# Reading a nanobody interface with HPr

The target is the bacterial phosphocarrier protein HPr: MIRKKFVINAKYGVHLRPAVRIYEAIKDSRSKVEIKKDDNVVDARSTLGIITLNILPGDTIEIIVNGPDEQEVIERLTNLIEYQRLGEEDDN

The starting binder is a nanobody (VHH): QVQLQESGGGLVQAGGSLRLSCAASGSTSSIEGMGWYRQAPGKQREFVAISEGGITAYAGSVKGRFTISRDNAKNTVYLQMNSLEPEDTAVYYCNVGTAYDDYWGQGTQVTVSA

This is the structural model for those sequences.
């Protein structure tokens, strides 16, 4: 089991497309992946669940990965969230 | 290249109702999800409601008062807002996602007076 906290730096937080990108990063994993914000925990395979957390820029979330490929999953999510900023590009 | 046009905002007294619309046009063939966010003065843009794959979800602060619906043939999403409170005052933004990109509307102002 790996637990890692992230500060979200995407311009509009985790809305529809960033939530899909999180799901896509983990959809083929053999690990259970959960996202926690405050007292709320959701399944990372639920795009609607992720969105209902209302993750805003500057929020801290915890990602919990438990399974045989948990190290690769947390590395992919670290790259997506911290380095790719959830695939954010300027829009508008 | 999707364009979004919100409409239906305005000034309403507390307890009142408004219905917002967001029509998508342009390259709409791959739209997967449509939803609503809002931004109050001095605050960040926050989630309100989403419809994806026939499933809906709401922010806790609006659950039971707001209803999202879609007309997929028209690529239009609606937000029925009932029992409005002054705290619902914000610019409401449409957010639409495809497999590759997402898009934001320009926003429509909702003002709820006490």
């Amino acid at each position: 089991m790996i637990r890692k906290k992230f500060v979200i730096n995407a311009k509009y937080g985790v809305h529809l497309r960033p939530a899909v990108r999180i799901y896509e990063a983990i959809k083929d994993s053999r690990s259970k992946v959960e996202i926690k914000k405050d007292d709320n925990v959701v399944d990372a395979r639920s795009t609607l669940g992720i969105i209902t957390l209302n993750i805003l820029p500057g929020d801290t979330i915890e990602i919990i990965v438990n399974g045989p490929d948990e190290q690769e999953v947390i590395e992919r999510l670290t790259n997506l969230i911290e380095y790719q900023r959830l695939g954010e590009e300027d829009d508008n | 290249q999707v364009q979004l046009q919100e409409s239906g905002g305005g000034l309403v007294q507390a307890g009142g109702s408004l219905r917002l619309s967001c029509a998508a046009s342009g390259s709409t063939s791959s739209i997967e999800g449509m939803g609503w966010y809002r931004q109050a003065p001095g605050k960040q843009r926050e989630f309100v409601a989403i419809s994806e794959g026939g499933i809906t979800a709401y922010a806790g602060s609006v659950k039971g008062r707001f209803t999202i619906s879609r007309d997929n043939a028209k690529n239009t999403v609606y937000l029925q807002m009932n029992s409005l409170e002054p705290e619902d005052t914000a610019v409401y933004y449409c957010n639409v996602g495809t497999a590759y990109d997402d898009y934001w509307g320009q926003g429509t102002q909702v003002t709820v007076s006490a």

The site combines helical HPr residues (Leu16, Arg17, Val20, Arg21, Glu24, Thr47, Leu48, Ile51 and Thr52) with loop residues (Tyr12, His15, Asn54, Leu56 and Pro57). The nanobody meets it with its framework and its CDR2 and CDR3 loops. Numbering runs sequentially along each chain, without an antibody scheme.

All structures and binding effects here are computed, and none is measured. Every change is made in the nanobody, and each mutant is compared with the baseline, the best design up to that point.

## CDR3 and CDR2 against the helices

T98D, in CDR3, gives a better predicted binder. Thr98 only grazes HPr's Arg17, and Asp98 is similarly distant from Arg17 and Leu16. The new contacts come from neighboring Ala99, which now rests against the target's Val20 and hydrogen-bonds through its backbone to Arg21. The aspartate may help by adjusting the loop or by complementing the nearby positive charge. T98D joins the baseline.

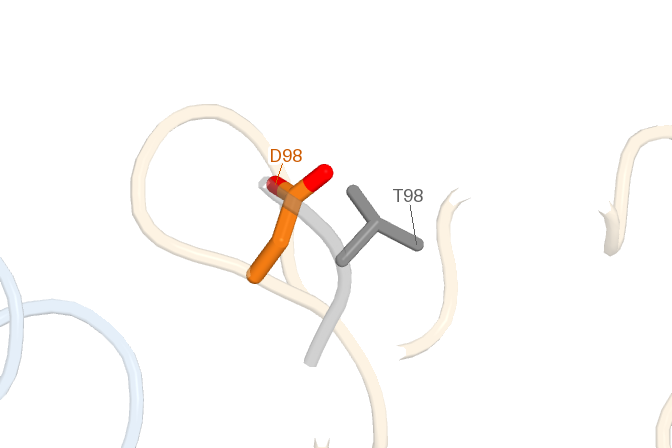
T98D, with the old side chain in gray and the new in orange; target residues, blue in the close-ups, are too distant to be drawn here. Dashes in these pictures mark polar contacts in a single prediction; only those that persist from model to model count as bonds in the text.

With A57L, in CDR2, predicted affinity is far lower. Ala57 sits at the fringe of HPr's Leu48 and Thr52, and with leucine the complex cannot be modelled reliably. There may be too little room for a larger side chain.

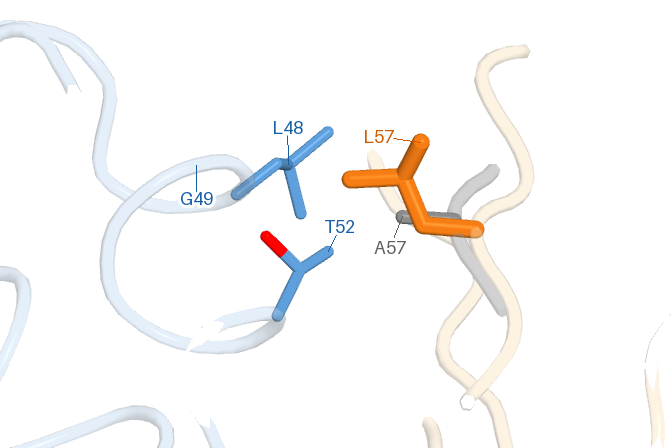
A57L beside target Leu48, Gly49 and Thr52.

A99L, back in CDR3, is computed to be unfavorable. Leucine keeps alanine's contact with the target's Val20 and reaches Glu24, but the backbone hydrogen bond to Arg21 disappears. The added surface apparently does not repay that loss.

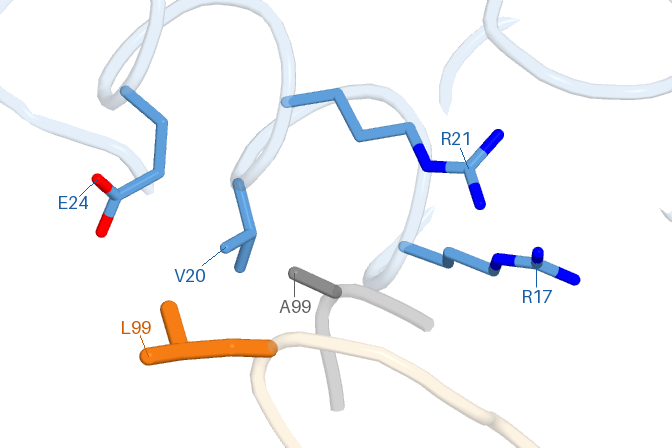
A99L with target Arg17, Val20, Arg21 and Glu24.

## CDR3 around His15, Arg17 and Arg21

The D102A mutant is a poorer predicted binder. Asp102 hydrogen-bonds to HPr's His15 and lies against Arg17. Alanine still touches the arginine but has no side-chain acceptor or charge, which suggests that the carboxylate is what matters.

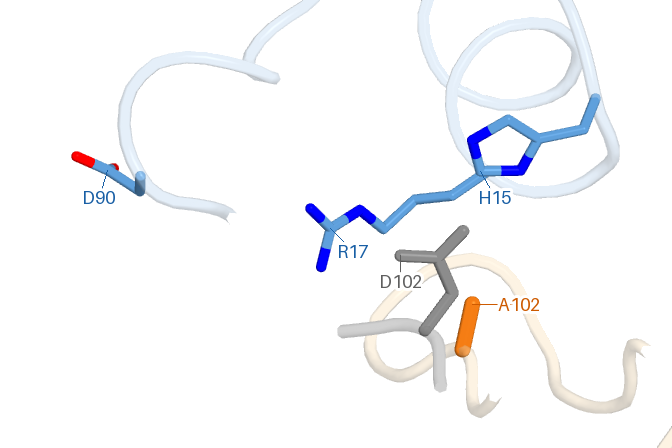
D102A with target His15, Arg17 and Asp90.

Predicted affinity is lower with A99T. Threonine preserves the contact with the target's Val20 but, like leucine, gives up the backbone bond to Arg21. Two chemically different side chains thus share one defect, pointing to the position of the backbone as the likely cause.

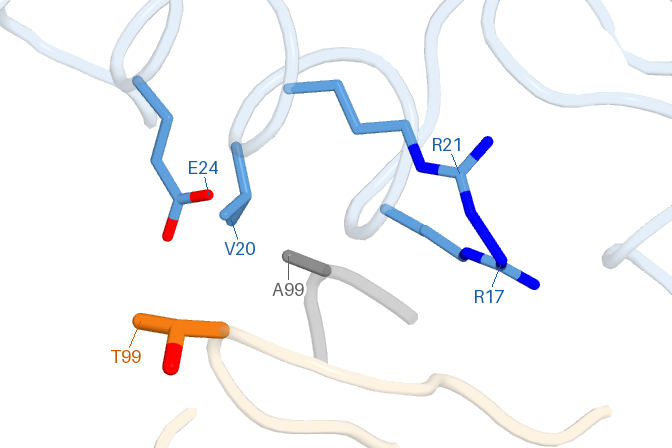
A99T with target Arg17, Val20, Arg21 and Glu24.

Y100K and D102Y together are computed to be strongly unfavorable. In the baseline, Tyr100 skims HPr's Arg17, Arg21 and Glu24, while Asp102 holds His15. The mutant has no dependable modelled arrangement. Adding a positive charge and removing a negative one near two arginines could be costly, but the two effects cannot be separated.

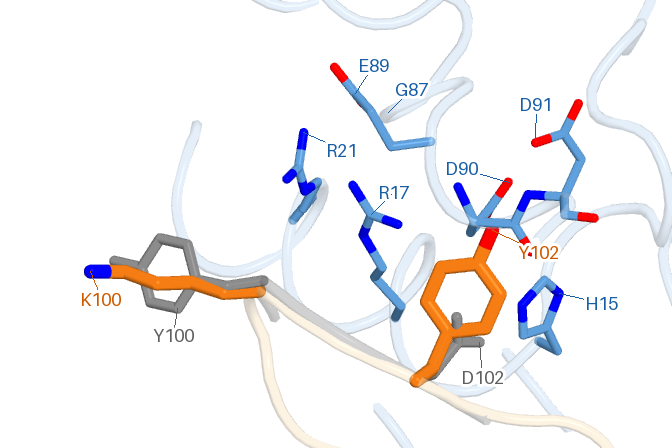
Y100K and D102Y laid onto the earlier pose, with target His15, Arg17, Arg21, Gly87, Glu89, Asp90 and Asp91.

D102E leaves predicted affinity essentially unchanged. The longer acid keeps the hydrogen bond to HPr's His15, fits more closely against that residue and forms a salt bridge with Arg17. Elsewhere, Tyr100 gains a hydrogen bond to the target's Glu24, while framework Phe47 loses its packing against Asn54. Either acid seems to serve, and the baseline retains aspartate.

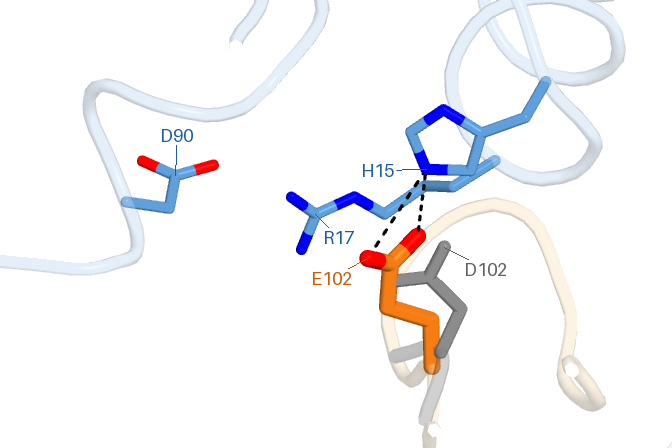
D102E with target His15, Arg17 and Asp90.

Combining D101W with D102A gives a poorer predicted binder. Trp101, like the aspartate it replaces, hardly reaches HPr's Arg17. Ala102 again lacks the bond to His15, and Ala99 loses its backbone bond to Arg21. Since D102A is unfavorable alone, we can say only that tryptophan does not rescue it.

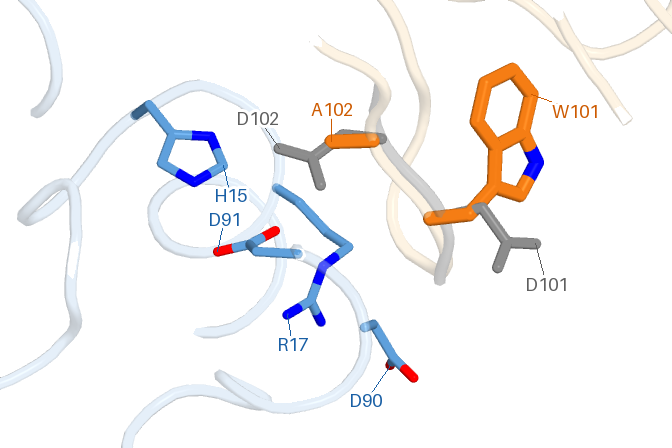
D101W and D102A with target His15, Arg17, Asp90 and Asp91.

## CDR2 at Leu48 and CDR3 at Leu16

Predicted affinity is far higher with I55G. Ile55 lies against HPr's Leu48, a contact that glycine nearly abolishes. However, Ala57 now settles onto Leu48, and Tyr100 onto the target's Arg21. Removing the side chain may let the nanobody seat more closely, or glycine's flexibility may suit the CDR2 turn. A hydrophobic contact is not automatically worth keeping, and I55G enters the baseline.

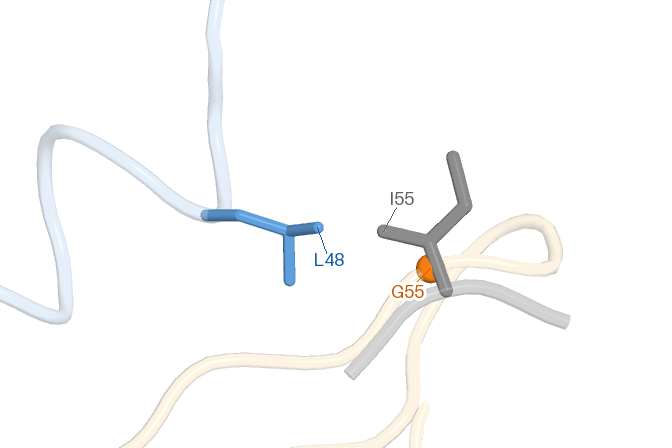
I55G beside target Leu48.

The CDR3 pair V96T and D102I makes a far poorer predicted binder. Val96 is only marginally in contact with HPr's Leu16, whereas in this baseline Asp102 has both the His15 hydrogen bond and a salt bridge to Arg17. No reliable complex emerges for the mutant. Isoleucine can make neither polar interaction, a plausible cause, though threonine may also contribute.

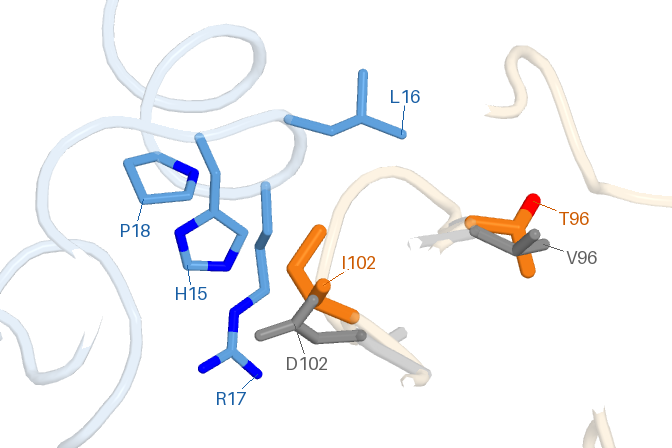
V96T and D102I laid onto the earlier pose, with target His15, Leu16, Arg17 and Pro18.

G55I with A57N is computed to be highly unfavorable. Ile55 regains its contact with HPr's Leu48, while Asn57 trades alanine's packing there for a hydrogen bond to Thr52. Tyr100 also loses a backbone bond to the target's Arg17 that is present in the baseline. Reversing I55G could itself account for the drop, so asparagine's role is uncertain.

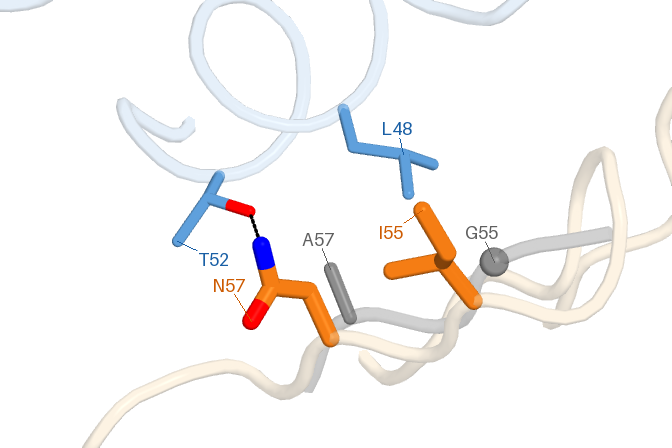
G55I and A57N with target Leu48 and Thr52.

With V96I, predicted affinity is much lower. Both side chains merely brush HPr's Leu16, but the rest of CDR3 rearranges. Ala99 leaves the target's Val20, and its backbone bond moves from Arg21 to Arg17, while that of Tyr100 moves from Arg17 to Arg21. One extra methylene appears enough to shift the loop along the helix.

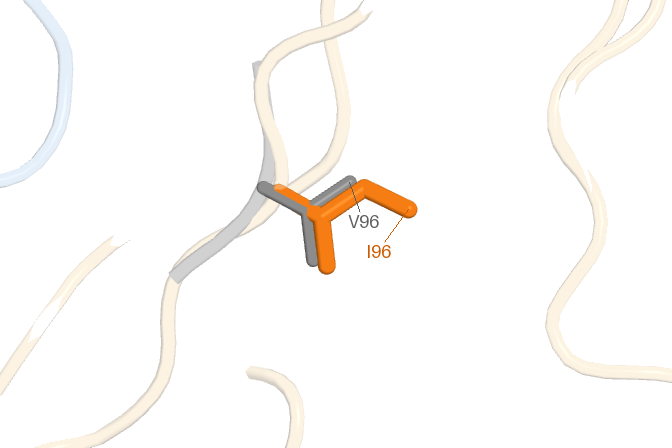
V96I, with no target residue close enough to be drawn.

The mutant carrying G55N and Y100I is a poorer predicted binder. Asn55, like glycine, scarcely meets HPr's Leu48. Ile100 loses both the backbone bond to Arg17 and tyrosine's contact with Arg21. An aromatic ring may lie along an arginine better than a branched chain does, although either change could be responsible.

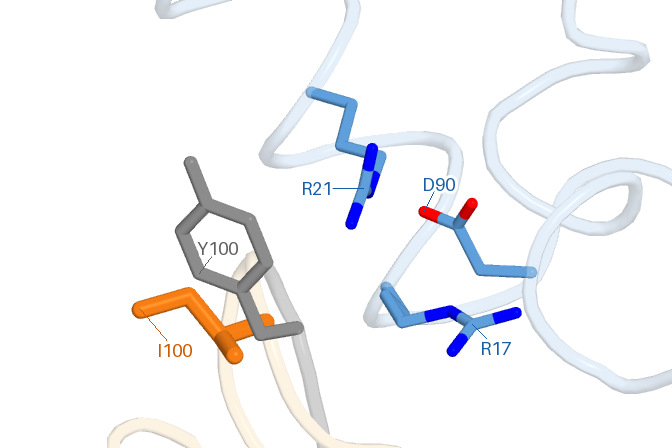
Y100I with target Arg17, Arg21 and Asp90.

## The surface around Leu16 and Val20

E52F in CDR2, together with A99Y in CDR3, is computed to be favorable. Glu52 hydrogen-bonds to HPr's Thr47, whereas Phe52 covers Leu16, Val20 and Thr47, placing a nonpolar ring on a largely nonpolar patch. Tyr99 spreads across the target's Val20, Arg21 and Glu24 and, unlike leucine or threonine, retains the backbone bond to Arg21. Tyr100 gives up its packing against that arginine. Neither change is tested alone, so the credit belongs to the pair, and both are carried forward.

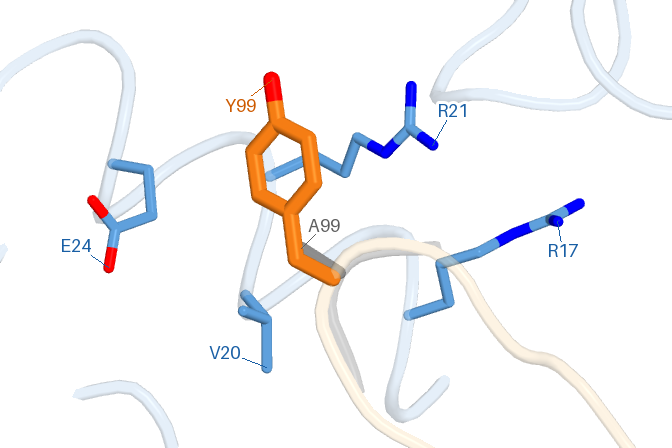
A99Y with target Arg17, Val20, Arg21 and Glu24.

G33S, in CDR1, yields a far poorer predicted binder. Gly33 is just within reach of HPr's Leu16, and serine presses against it. Phe52 slips from the target's Val20 toward Leu48, and Tyr99 loses both its packing and its backbone bond with Arg21. Even this small side chain seems to act as a wedge.

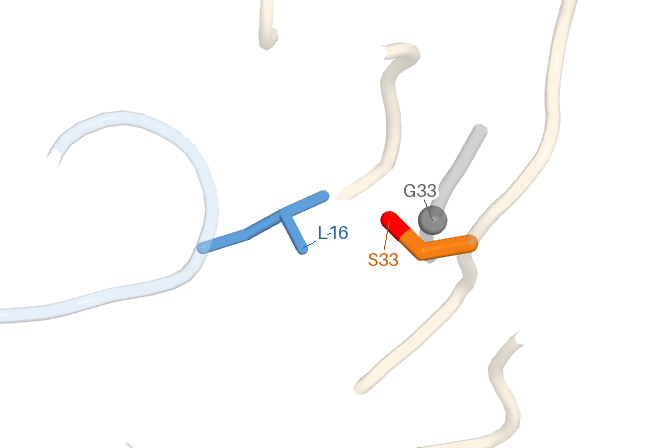
G33S beside target Leu16.

For G33K, predicted affinity is also far lower. Where glycine leaves space beside HPr's Leu16, lysine brings a long, charged chain, and no trustworthy binding mode is found. Crowding would explain both this result and the one with serine.

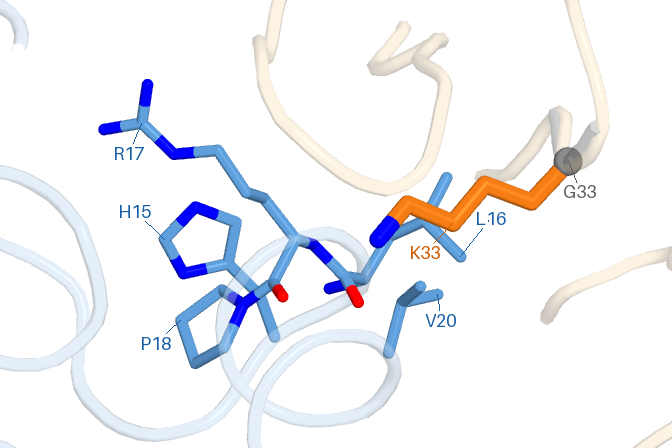
G33K laid onto the earlier pose, with target His15, Leu16, Arg17, Pro18 and Val20.

## Position 102 beside His15

D102W is computed to be strongly unfavorable. Tryptophan lies against HPr's Leu16 and Arg17 but forfeits aspartate's His15 hydrogen bond and Arg17 salt bridge. Tyr99 also loses its hold on the target's Arg21, and Phe47 its packing against Asn54. Nonpolar bulk appears to be no substitute for the acid.

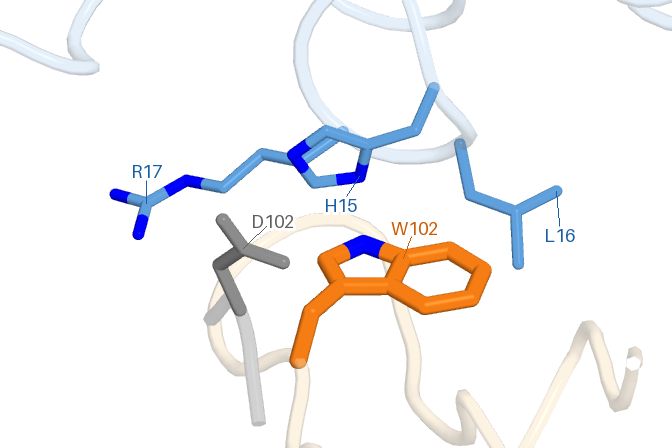
D102W with target His15, Leu16 and Arg17.

## The whole interface

The best design carries E52F, I55G, T98D and A99Y. It is a far better predicted binder than the starting nanobody, and its interface is modelled with confidence.

Its sequence is: QVQLQESGGGLVQAGGSLRLSCAASGSTSSIEGMGWYRQAPGKQREFVAISFGGGTAYAGSVKGRFTISRDNAKNTVYLQMNSLEPEDTAVYYCNVGDYYDDYWGQGTQVTVSA

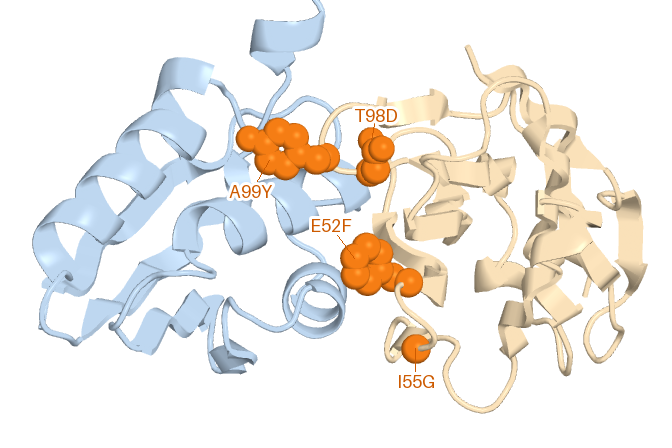
The final complex, with HPr in pale blue, the nanobody in pale orange and side chains that differ from the start as orange spheres.

## What HPr wants from a binder

The nanobody's framework supplies a broad, mostly aromatic base. Tyr37, Arg45 and Trp104 cover HPr's Tyr12 and His15, Gln44 binds Pro57, and Phe47 meets Ile51, Thr52 and Asn54. In CDR2, Ile50 lies against the target's Leu48 and Ile51. These positions are never varied, so their preferences remain untested.

In CDR3, the predictions favor an acid at 102, facing HPr's His15 and Arg17, and aspartate over threonine at 98. They also favor a loop whose backbone bonds from 99 to the target's Arg21 and from 100 to Arg17, with Val96 and Tyr100 retained. The aromatic pair Phe52 and Tyr99 is preferred for covering the surface from Leu16 to Glu24.

Elsewhere the predictions favor leaving room: glycine at 33 beside HPr's Leu16, and glycine at 55 with alanine at 57 beside Leu48. They weigh against added bulk at 33, 55, 57 or 96, against removing the carboxylate at 102, and against new contacts that come at the cost of CDR3's backbone hydrogen bonds.